# Side-chain changes in a minibinder against a bacterial CENP-V/GFA domain-containing protein

The target is a CENP-V/GFA domain-containing protein from bacteria.

Target sequence: MTAPYTGRCQCGQVRYEIRAEPLTVYACHCRECQRQSASAFGMSMPVPRAAVILLQGTPKQWSRTSDSGREVVCFFCGECGTRLFHNPTRNPQITNIKPGTLDDTRELRAVGNLWIRSAQPWIHCSEETLNYQGQPTPEEYSQLLDKFSLQMPVREE

Starting binder sequence: GMTSAEILAEIARRGRAKGMSRAEIARFQRDFMASIFIAVLRHDDSGADPDDLFQETAREFLAQLS

Folding the sequences together gives this model.
Amino acid sequence: MTAPYTGRCQCGQVRYEIRAEPLTVYACHCRECQRQSASAFGMSMPVPRAAVILLQGTPKQWSRTSDSGREVVCFFCGECGTRLFHNPTRNPQITNIKPGTLDDTRELRAVGNLWIRSAQPWIHCSEETLNYQGQPTPEEYSQLLDKFSLQMPVREE
Amino acid sequence: GMTSAEILAEIARRGRAKGMSRAEIARFQRDFMASIFIAVLRHDDSGADPDDLFQETAREFLAQLS
């Protein structure tokens, strides 16, 4: 898996490109991520914000403030509703891509699962992934970044 | 201070001057961004300015390529 990566909303009106390698990929099983994704869990792929280029269209946005006071700006297609990425205001250098919107997901793999204490009971998290009961500590996030980096082969040029 | 785009571009420029491959430059840029990601998490409760953390980390990474 090598940059650049492309993605789009369901209807195709919003298209983006990512011109850098991701920092990691993980699934979050918290109740908010279940609601946000309308699914068993949400996925996140943090990338450098400067590397995300809108190729076509302009997503709509809305923001929420968590109980901890952290604001997250969420971007979605105004026509079809597809959630594409969101920007945490606490870290302006990062954008969290919703990696289900990538054009090619064949090599997409989450290296970890967050908030498994809230996971739907039928979900099985592999022993090969990093599995955390709640929100990871900074050191545990570092493990997610390290594990993802070790799964990316070095390509010769 | 410099933006992230400017820092990433300067890393590439210095890396090329030192003979680093495109893959090595990309890895260095990723490591820089990873360091920022973790630094912001570590200082979330301290009130540290994310921009100050960014500029300090950028200075440290660029110095490795001087």

All structures and binding outcomes here are predicted by computation rather than measured in a laboratory.

## Round 1: Ile36→Val

What happens when the binder's Ile36, in helix 2, is trimmed to valine?

Result: Ile36→Val ranks better than the starting design and is carried forward. Both side chains rest against the target's Gln93, so the contacts do not explain the gain.

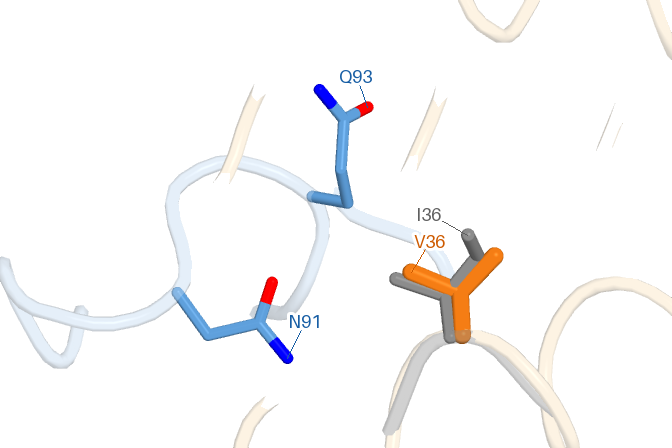
Ile36→Val beside target Asn91 and Gln93, with the old side chain gray, the new one orange and target residues blue. Here and below, any dashes link polar atoms that lie close in one sampled model; the text counts only contacts that most of the models share.

## Round 2: Arg42→Val

How does valine fare in place of the binder's Arg42, further along helix 2?

Result: Arg42→Val scores far below the best design so far. Valine still meets the target's Pro138, and binder Pro50 gains contact with target Pro92. The cost may lie in removing a positive charge near the target's Glu139, although arginine pairs with it in only some models.

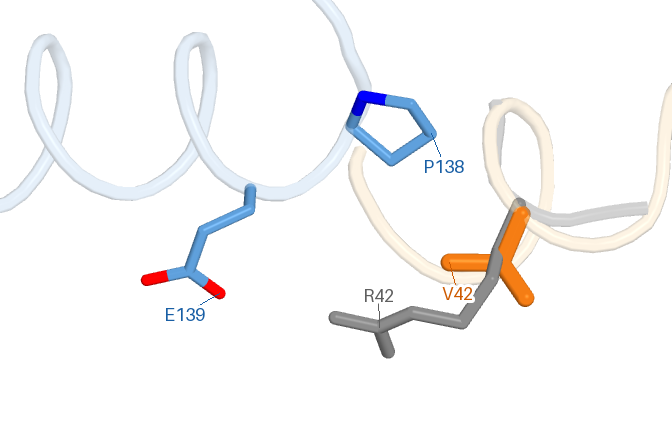
Arg42→Val with target Pro138 and Glu139.

## Round 3: Arg30→Ile and Met33→Leu

What comes of placing branched hydrophobic residues at both these helix 2 positions?

Result: With Arg30→Ile and Met33→Leu, computed binding goes down sharply. Arg30 hydrogen-bonds to the target backbone at Pro22, Leu23 and Leu145 and lies against Leu23, Ser149 and Met152, whereas isoleucine reaches only Glu21. Leu33 keeps methionine's contact with target Pro48 but loses Gln93. Either change, or both, could be responsible.

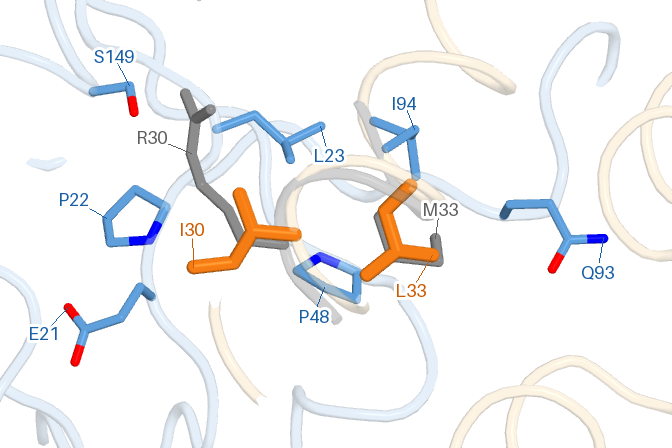
Arg30→Ile and Met33→Leu among target Glu21, Pro22, Leu23, Pro48, Gln93 and Ser149.

## Round 4: Ile38→Gln

What does a polar amide do at binder position 38 in helix 2?

Result: Ile38→Gln is strongly disfavored by the calculation. Isoleucine nestles against Tyr141, Ser142 and Leu145 on a target helix. Glutamine keeps Leu145 and hydrogen-bonds to Ser142, but gives up Tyr141. The new bond probably cannot repay the lost nonpolar packing.

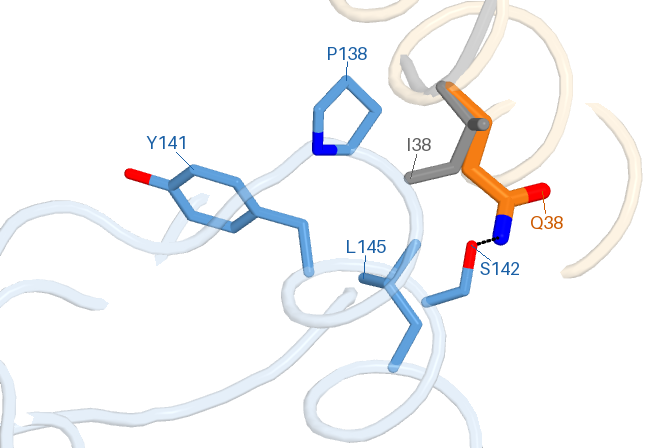
Ile38→Gln facing target Pro138, Tyr141, Ser142 and Leu145.

## Round 5: Phe54→Leu

How does leucine compare with the aromatic Phe54 in the binder's helix 3?

Result: Phe54→Leu scores above the best design so far and joins Val36 in it. Leucine maintains the contact with target Gln93, while binder Arg30 and Pro50 pick up target Glu21 and Pro92, respectively. The smaller side chain may let the binder settle differently.

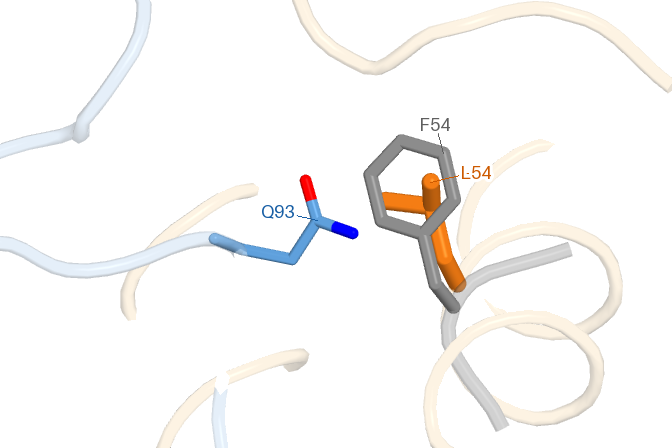
Phe54→Leu next to target Gln93.

## Round 6: Asp44→Glu

What if the binder's acidic Asp44, in helix 2, grows by one carbon?

Result: Asp44→Glu ranks about level with the best design so far and is not kept. Aspartate forms salt bridges with the target's Arg70 and Arg90. Glutamate pairs only with Arg90 but also packs against it, which may compensate.

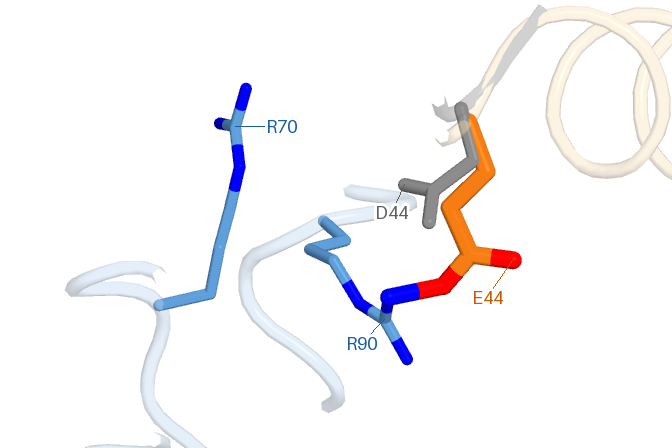
Asp44→Glu with target Arg70 and Arg90.

## Round 7: Arg30→Pro

What is the effect of proline at binder position 30?

Result: The Arg30→Pro variant is expected to be a much weaker binder. Arginine's hydrogen bonds to the target backbone vanish, and proline merely grazes Leu23. Binder Met33 also loses target Gln93. Lacking a backbone NH, proline may additionally distort helix 2.

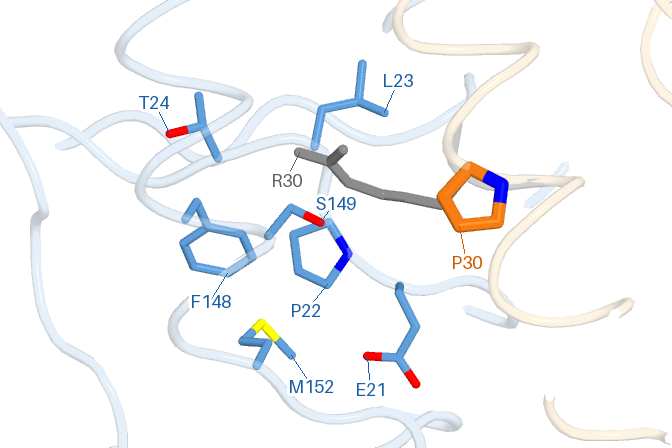
Arg30→Pro near target Glu21, Pro22, Leu23, Ser149 and Met152.

## Round 8: Arg30→Ala and Leu41→Val

How does the design respond when both these helix 2 side chains shrink?

Result: Arg30→Ala with Leu41→Val ranks far worse than the best design so far. Ala30 has no lasting contact with the target, and binder Ala34 loses target Leu145. Val41 retains leucine's partners, target Pro138 and Tyr141. This points to position 30, though the valine is not tested alone.

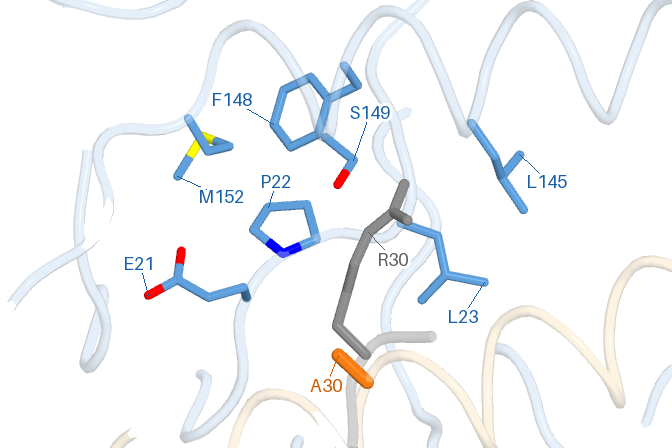
Arg30→Ala near target Pro22, Leu23, Leu145, Ser149 and Met152.

## Round 9: Arg42→Trp

What does a large aromatic ring do at binder position 42?

Result: Arg42→Trp sends computed binding far down. Tryptophan preserves the contact with target Pro138 but cannot form the salt bridge that arginine makes here with Glu139, and binder Ala34 loses target Leu145. Since valine also fares poorly, nonpolar contact alone seems insufficient at this position.

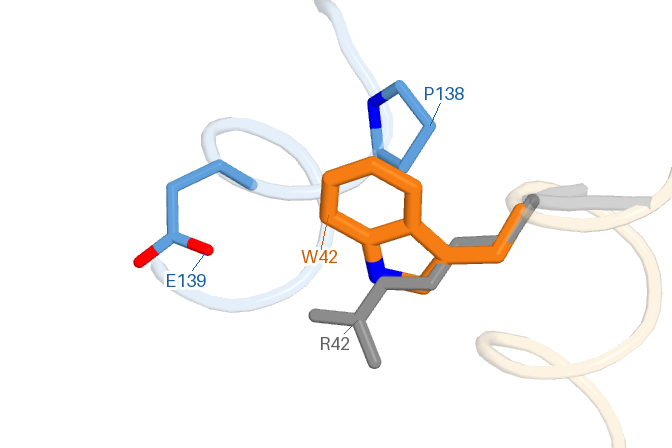
Arg42→Trp with target Pro138 and Glu139.

## Round 10: His43→Asn

How does asparagine compare with the binder's His43 in helix 2?

Result: His43→Asn leaves computed binding about where it is, and histidine stays. Neither residue engages the target consistently, which fits the outcome. A backbone hydrogen bond appears between binder Asp44 and target Arg70 without evident benefit.

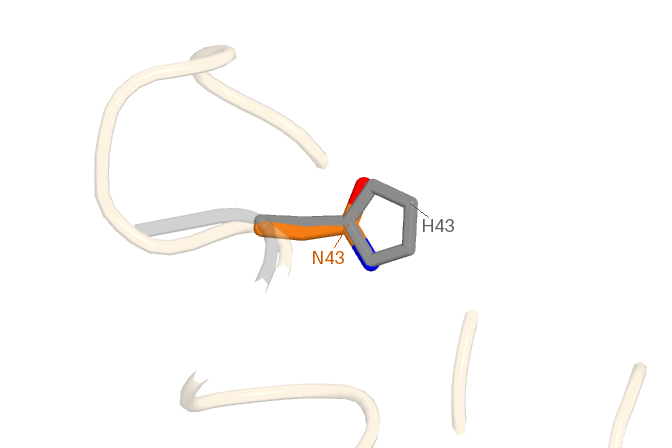
His43→Asn, with no target residue near enough to be drawn.

## Round 11: Val40→Thr

What follows when a hydroxyl replaces a methyl group on the binder's Val40, in helix 2?

Result: Val40→Thr scores about the same as the best design so far and is not adopted. The similarly shaped threonine sits against target Asn91, as valine does. Binder Arg30 loses target Glu21 and binder Ala34 loses target Leu145, apparently at little cost.

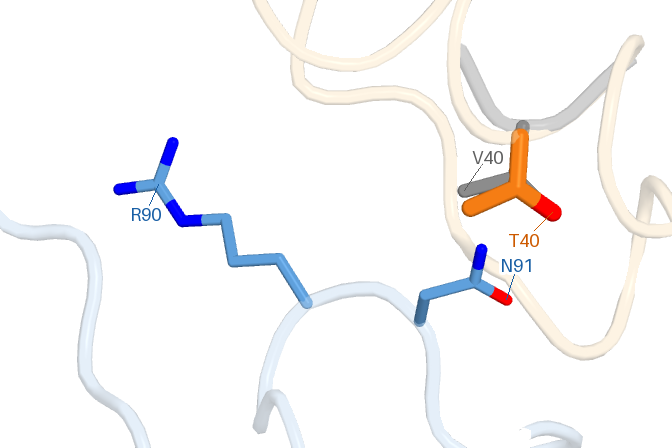
Val40→Thr beside target Arg90 and Asn91.

## Round 12: Ser4→Gly and Ile38→Leu

What happens with glycine in helix 1 and leucine in helix 2?

Result: Together, Ser4→Gly and Ile38→Leu are favored by the calculation, and both enter the best design so far. Glycine gives up serine's hydrogen bond to target Gln93 and only brushes it, while Leu38 keeps target Tyr141, Ser142 and Leu145. Binder Ala34 loses target Leu145, and binder Arg42 loses its salt bridge to target Glu139. These contacts do not account for the gain, and neither change can be credited alone.

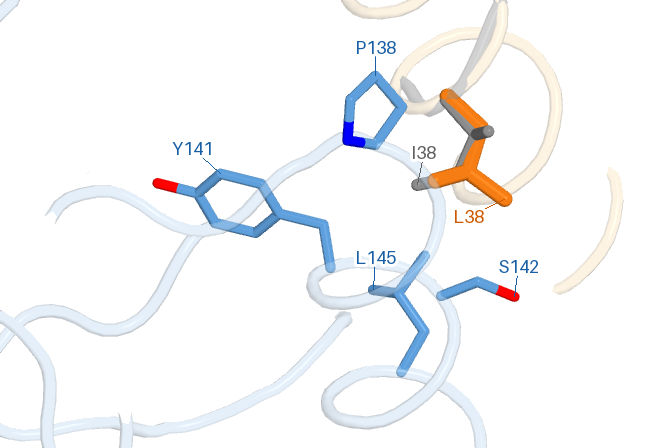
Ile38→Leu facing target Pro138, Tyr141, Ser142 and Leu145.

## Round 13: Arg27→Met and Met33→Arg

What if an arginine and a methionine trade places on helix 2?

Result: Arg27→Met with Met33→Arg scores far below the best design so far. Position 27 loses only glancing contact with target Pro153 and Val154. Arg33 keeps target Pro48 but loses Gln93, and binder Val36 loses Gln93 too. Binder Arg30 no longer bonds to the backbone of target Leu145 or touches Met152. A charge at 33 may unsettle its neighbors, though the changes are not separated.

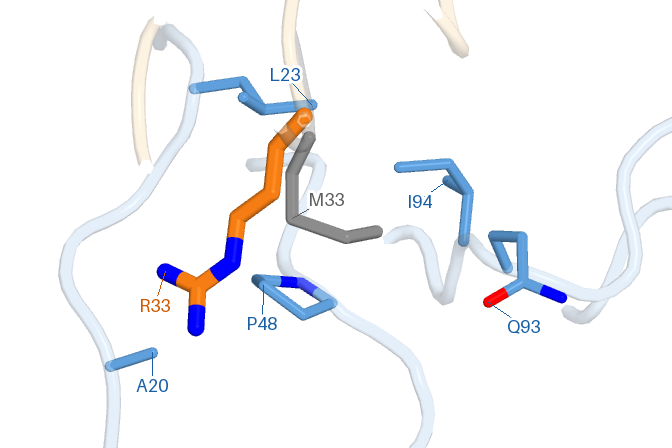
Met33→Arg among target Leu23, Pro48, Gln93 and Ile94.

## Round 14: Arg30→Met

How does a long, uncharged side chain fare at binder position 30?

Result: Arg30→Met ranks worse than the best design so far. Methionine touches only target Glu21, abandoning arginine's packing and its hydrogen bonds to the target backbone. Length alone seems not to replace the guanidinium group, which is well suited to donating hydrogen bonds to backbone carbonyls.

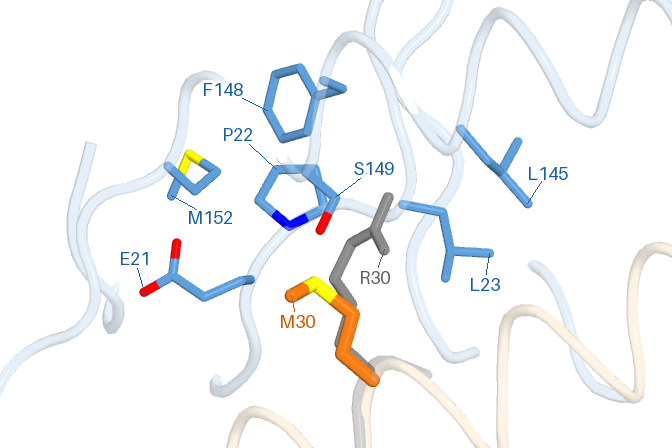
Arg30→Met near target Glu21, Pro22, Leu23, Leu145, Ser149 and Met152.

## Round 15: Met33→Gln

What does a polar residue of similar length do in place of the binder's Met33?

Result: Computed binding goes down steeply with Met33→Gln. Glutamine touches target Pro48 but not Gln93, and binder Arg30 loses target Met152. This single change shows that position 33 matters in the calculation, probably as a largely nonpolar bridge between Pro48 and Gln93.

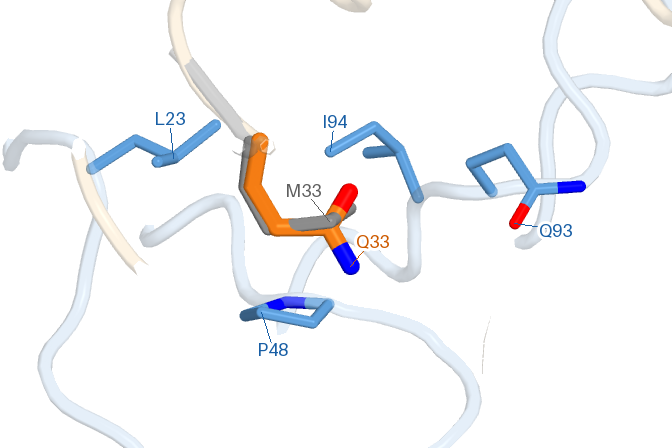
Met33→Gln among target Leu23, Pro48, Gln93 and Ile94.

## Round 16: Val40→Gln

What comes of a longer, polar side chain at binder position 40?

Result: Val40→Gln is expected to give a weaker binder. Valine here lies against target Arg90 and Asn91, while glutamine leaves Arg90 and hydrogen-bonds to Asn91 and Gln93. Binder Phe37 trades target Ile94 for Asn91. Target Arg90 gains packing from binder Leu41 and Asp44 but loses backbone hydrogen bonds with binder His43 and Ala48. As threonine is tolerated, length is a likelier problem than polarity.

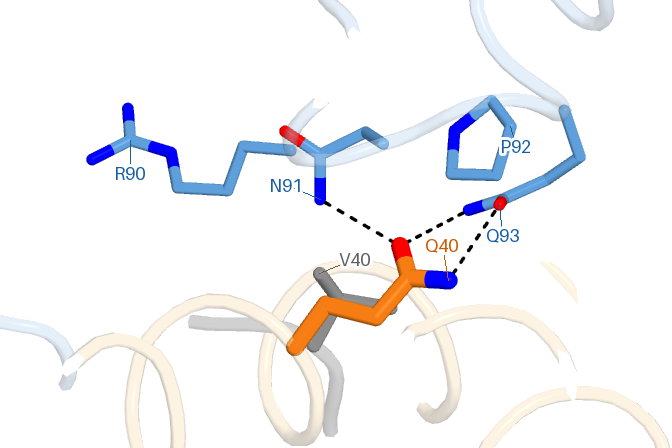
Val40→Gln beside target Arg90, Asn91, Pro92 and Gln93.

## Round 17: Asp44→Glu

How does glutamate at 44 fare now that the binder carries Gly4 and Leu38?

Result: Asp44→Glu is again neither clearly favored nor disfavored, so aspartate remains. This time glutamate keeps the salt bridges to target Arg70 and Arg90 and leans on Arg70. Binder Ala34 gains target Leu145, while binder Arg30 loses its bond to target Pro22, and binder Val40 and His43 lose target Arg90. Either acid appears to suit this positively charged patch.

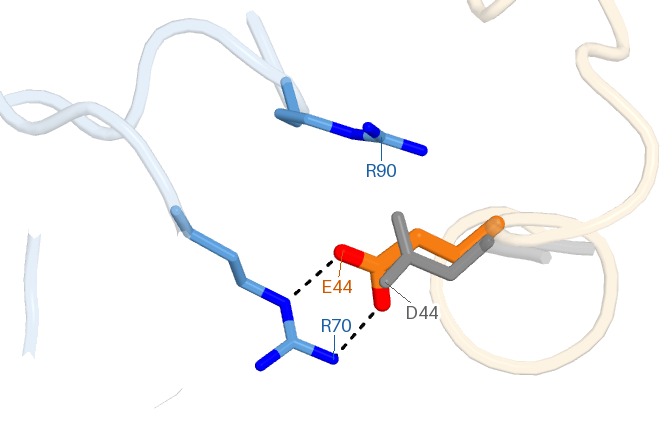
Asp44→Glu with target Arg70 and Arg90.

## Round 18: Ala23→Pro and Met33→Tyr

What do a proline early in helix 2 and an aromatic ring at 33 do together?

Result: Ala23→Pro with Met33→Tyr ranks about even with the best design so far, and neither is kept. Pro23 rests on target Val154 and Arg155, where alanine only skims Arg155. Tyr33 spans target Pro48 and Gln93 like methionine, and binder Ala34 gains target Leu145. Keeping that span may make tyrosine acceptable, although proline could be masking a cost.

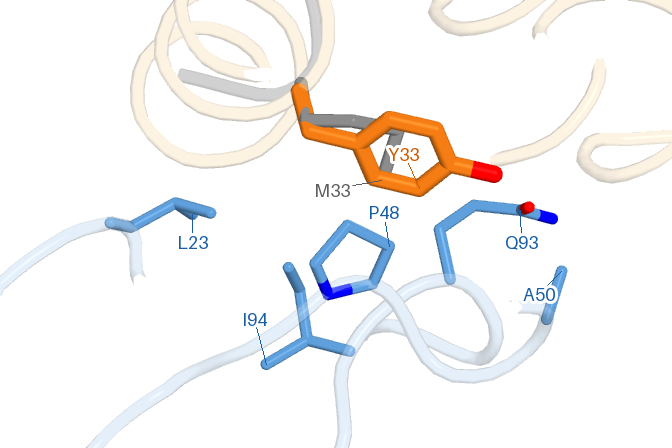
Met33→Tyr among target Leu23, Pro48, Ala50, Gln93 and Ile94.

## Round 19: His43→Asn

What does asparagine do at binder position 43 now that this residue contacts the target?

Result: His43→Asn scores roughly level with the best design so far and is not retained. Both residues make a backbone hydrogen bond with target Arg90, which suggests that the side chain matters little. Binder Ala34 gains target Leu145 to no clear effect.

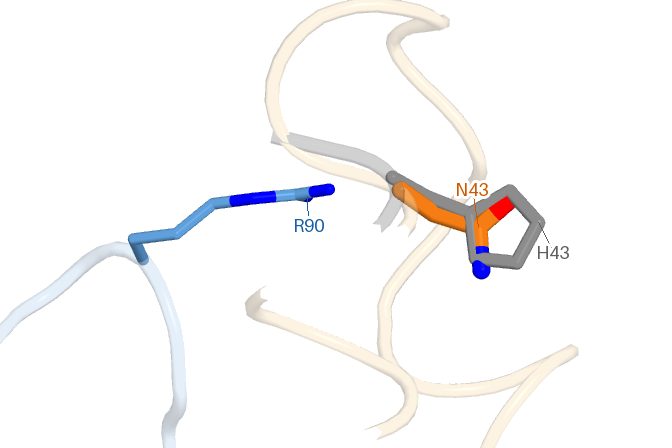
His43→Asn next to target Arg90.

## Which design ranks best overall?

The design from round 12, carrying Ser4→Gly, Ile36→Val, Ile38→Leu and Phe54→Leu, leads the series. It ranks far better than the starting design, and its interface is predicted with confidence.

Final binder sequence: GMTGAEILAEIARRGRAKGMSRAEIARFQRDFMASVFLAVLRHDDSGADPDDLLQETAREFLAQLS

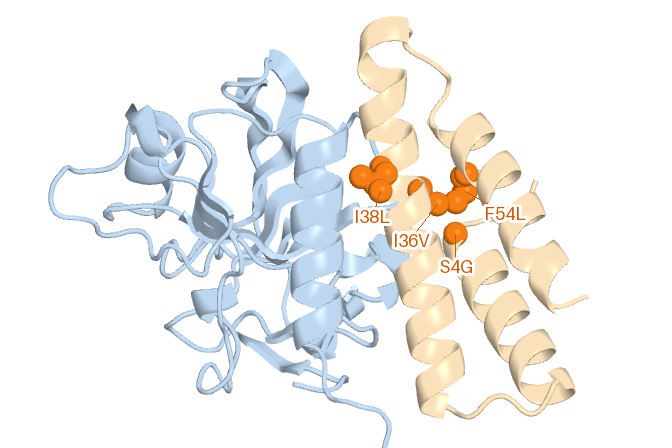
The whole final complex, with the target pale blue, the binder pale orange and side chains that differ from the start as orange spheres.

## What does this target want from a binder?

The predictions favor an interface carried by the binder's helix 2. They prefer arginine at 30, bonded to the target backbone at Pro22, Leu23 and Leu145, and methionine or possibly tyrosine at 33, spanning target Pro48 and Gln93. Position 38 calls for leucine or isoleucine against target Tyr141 and Leu145. Binder Phe37 and Leu41 extend that nonpolar face, though neither is tested alone.

Further along, the calculation favors compact valine or threonine at 40 beside target Asn91, arginine at 42 near target Pro138 and Glu139, and either acid at 44 facing target Arg70 and Arg90. Around target Gln93, it prefers the binder's smaller Val36 and Leu54.

The predictions argue against nonpolar replacements for the binder's Arg30 or Arg42, and against glutamine at 33, 38 or 40, even where it adds hydrogen bonds.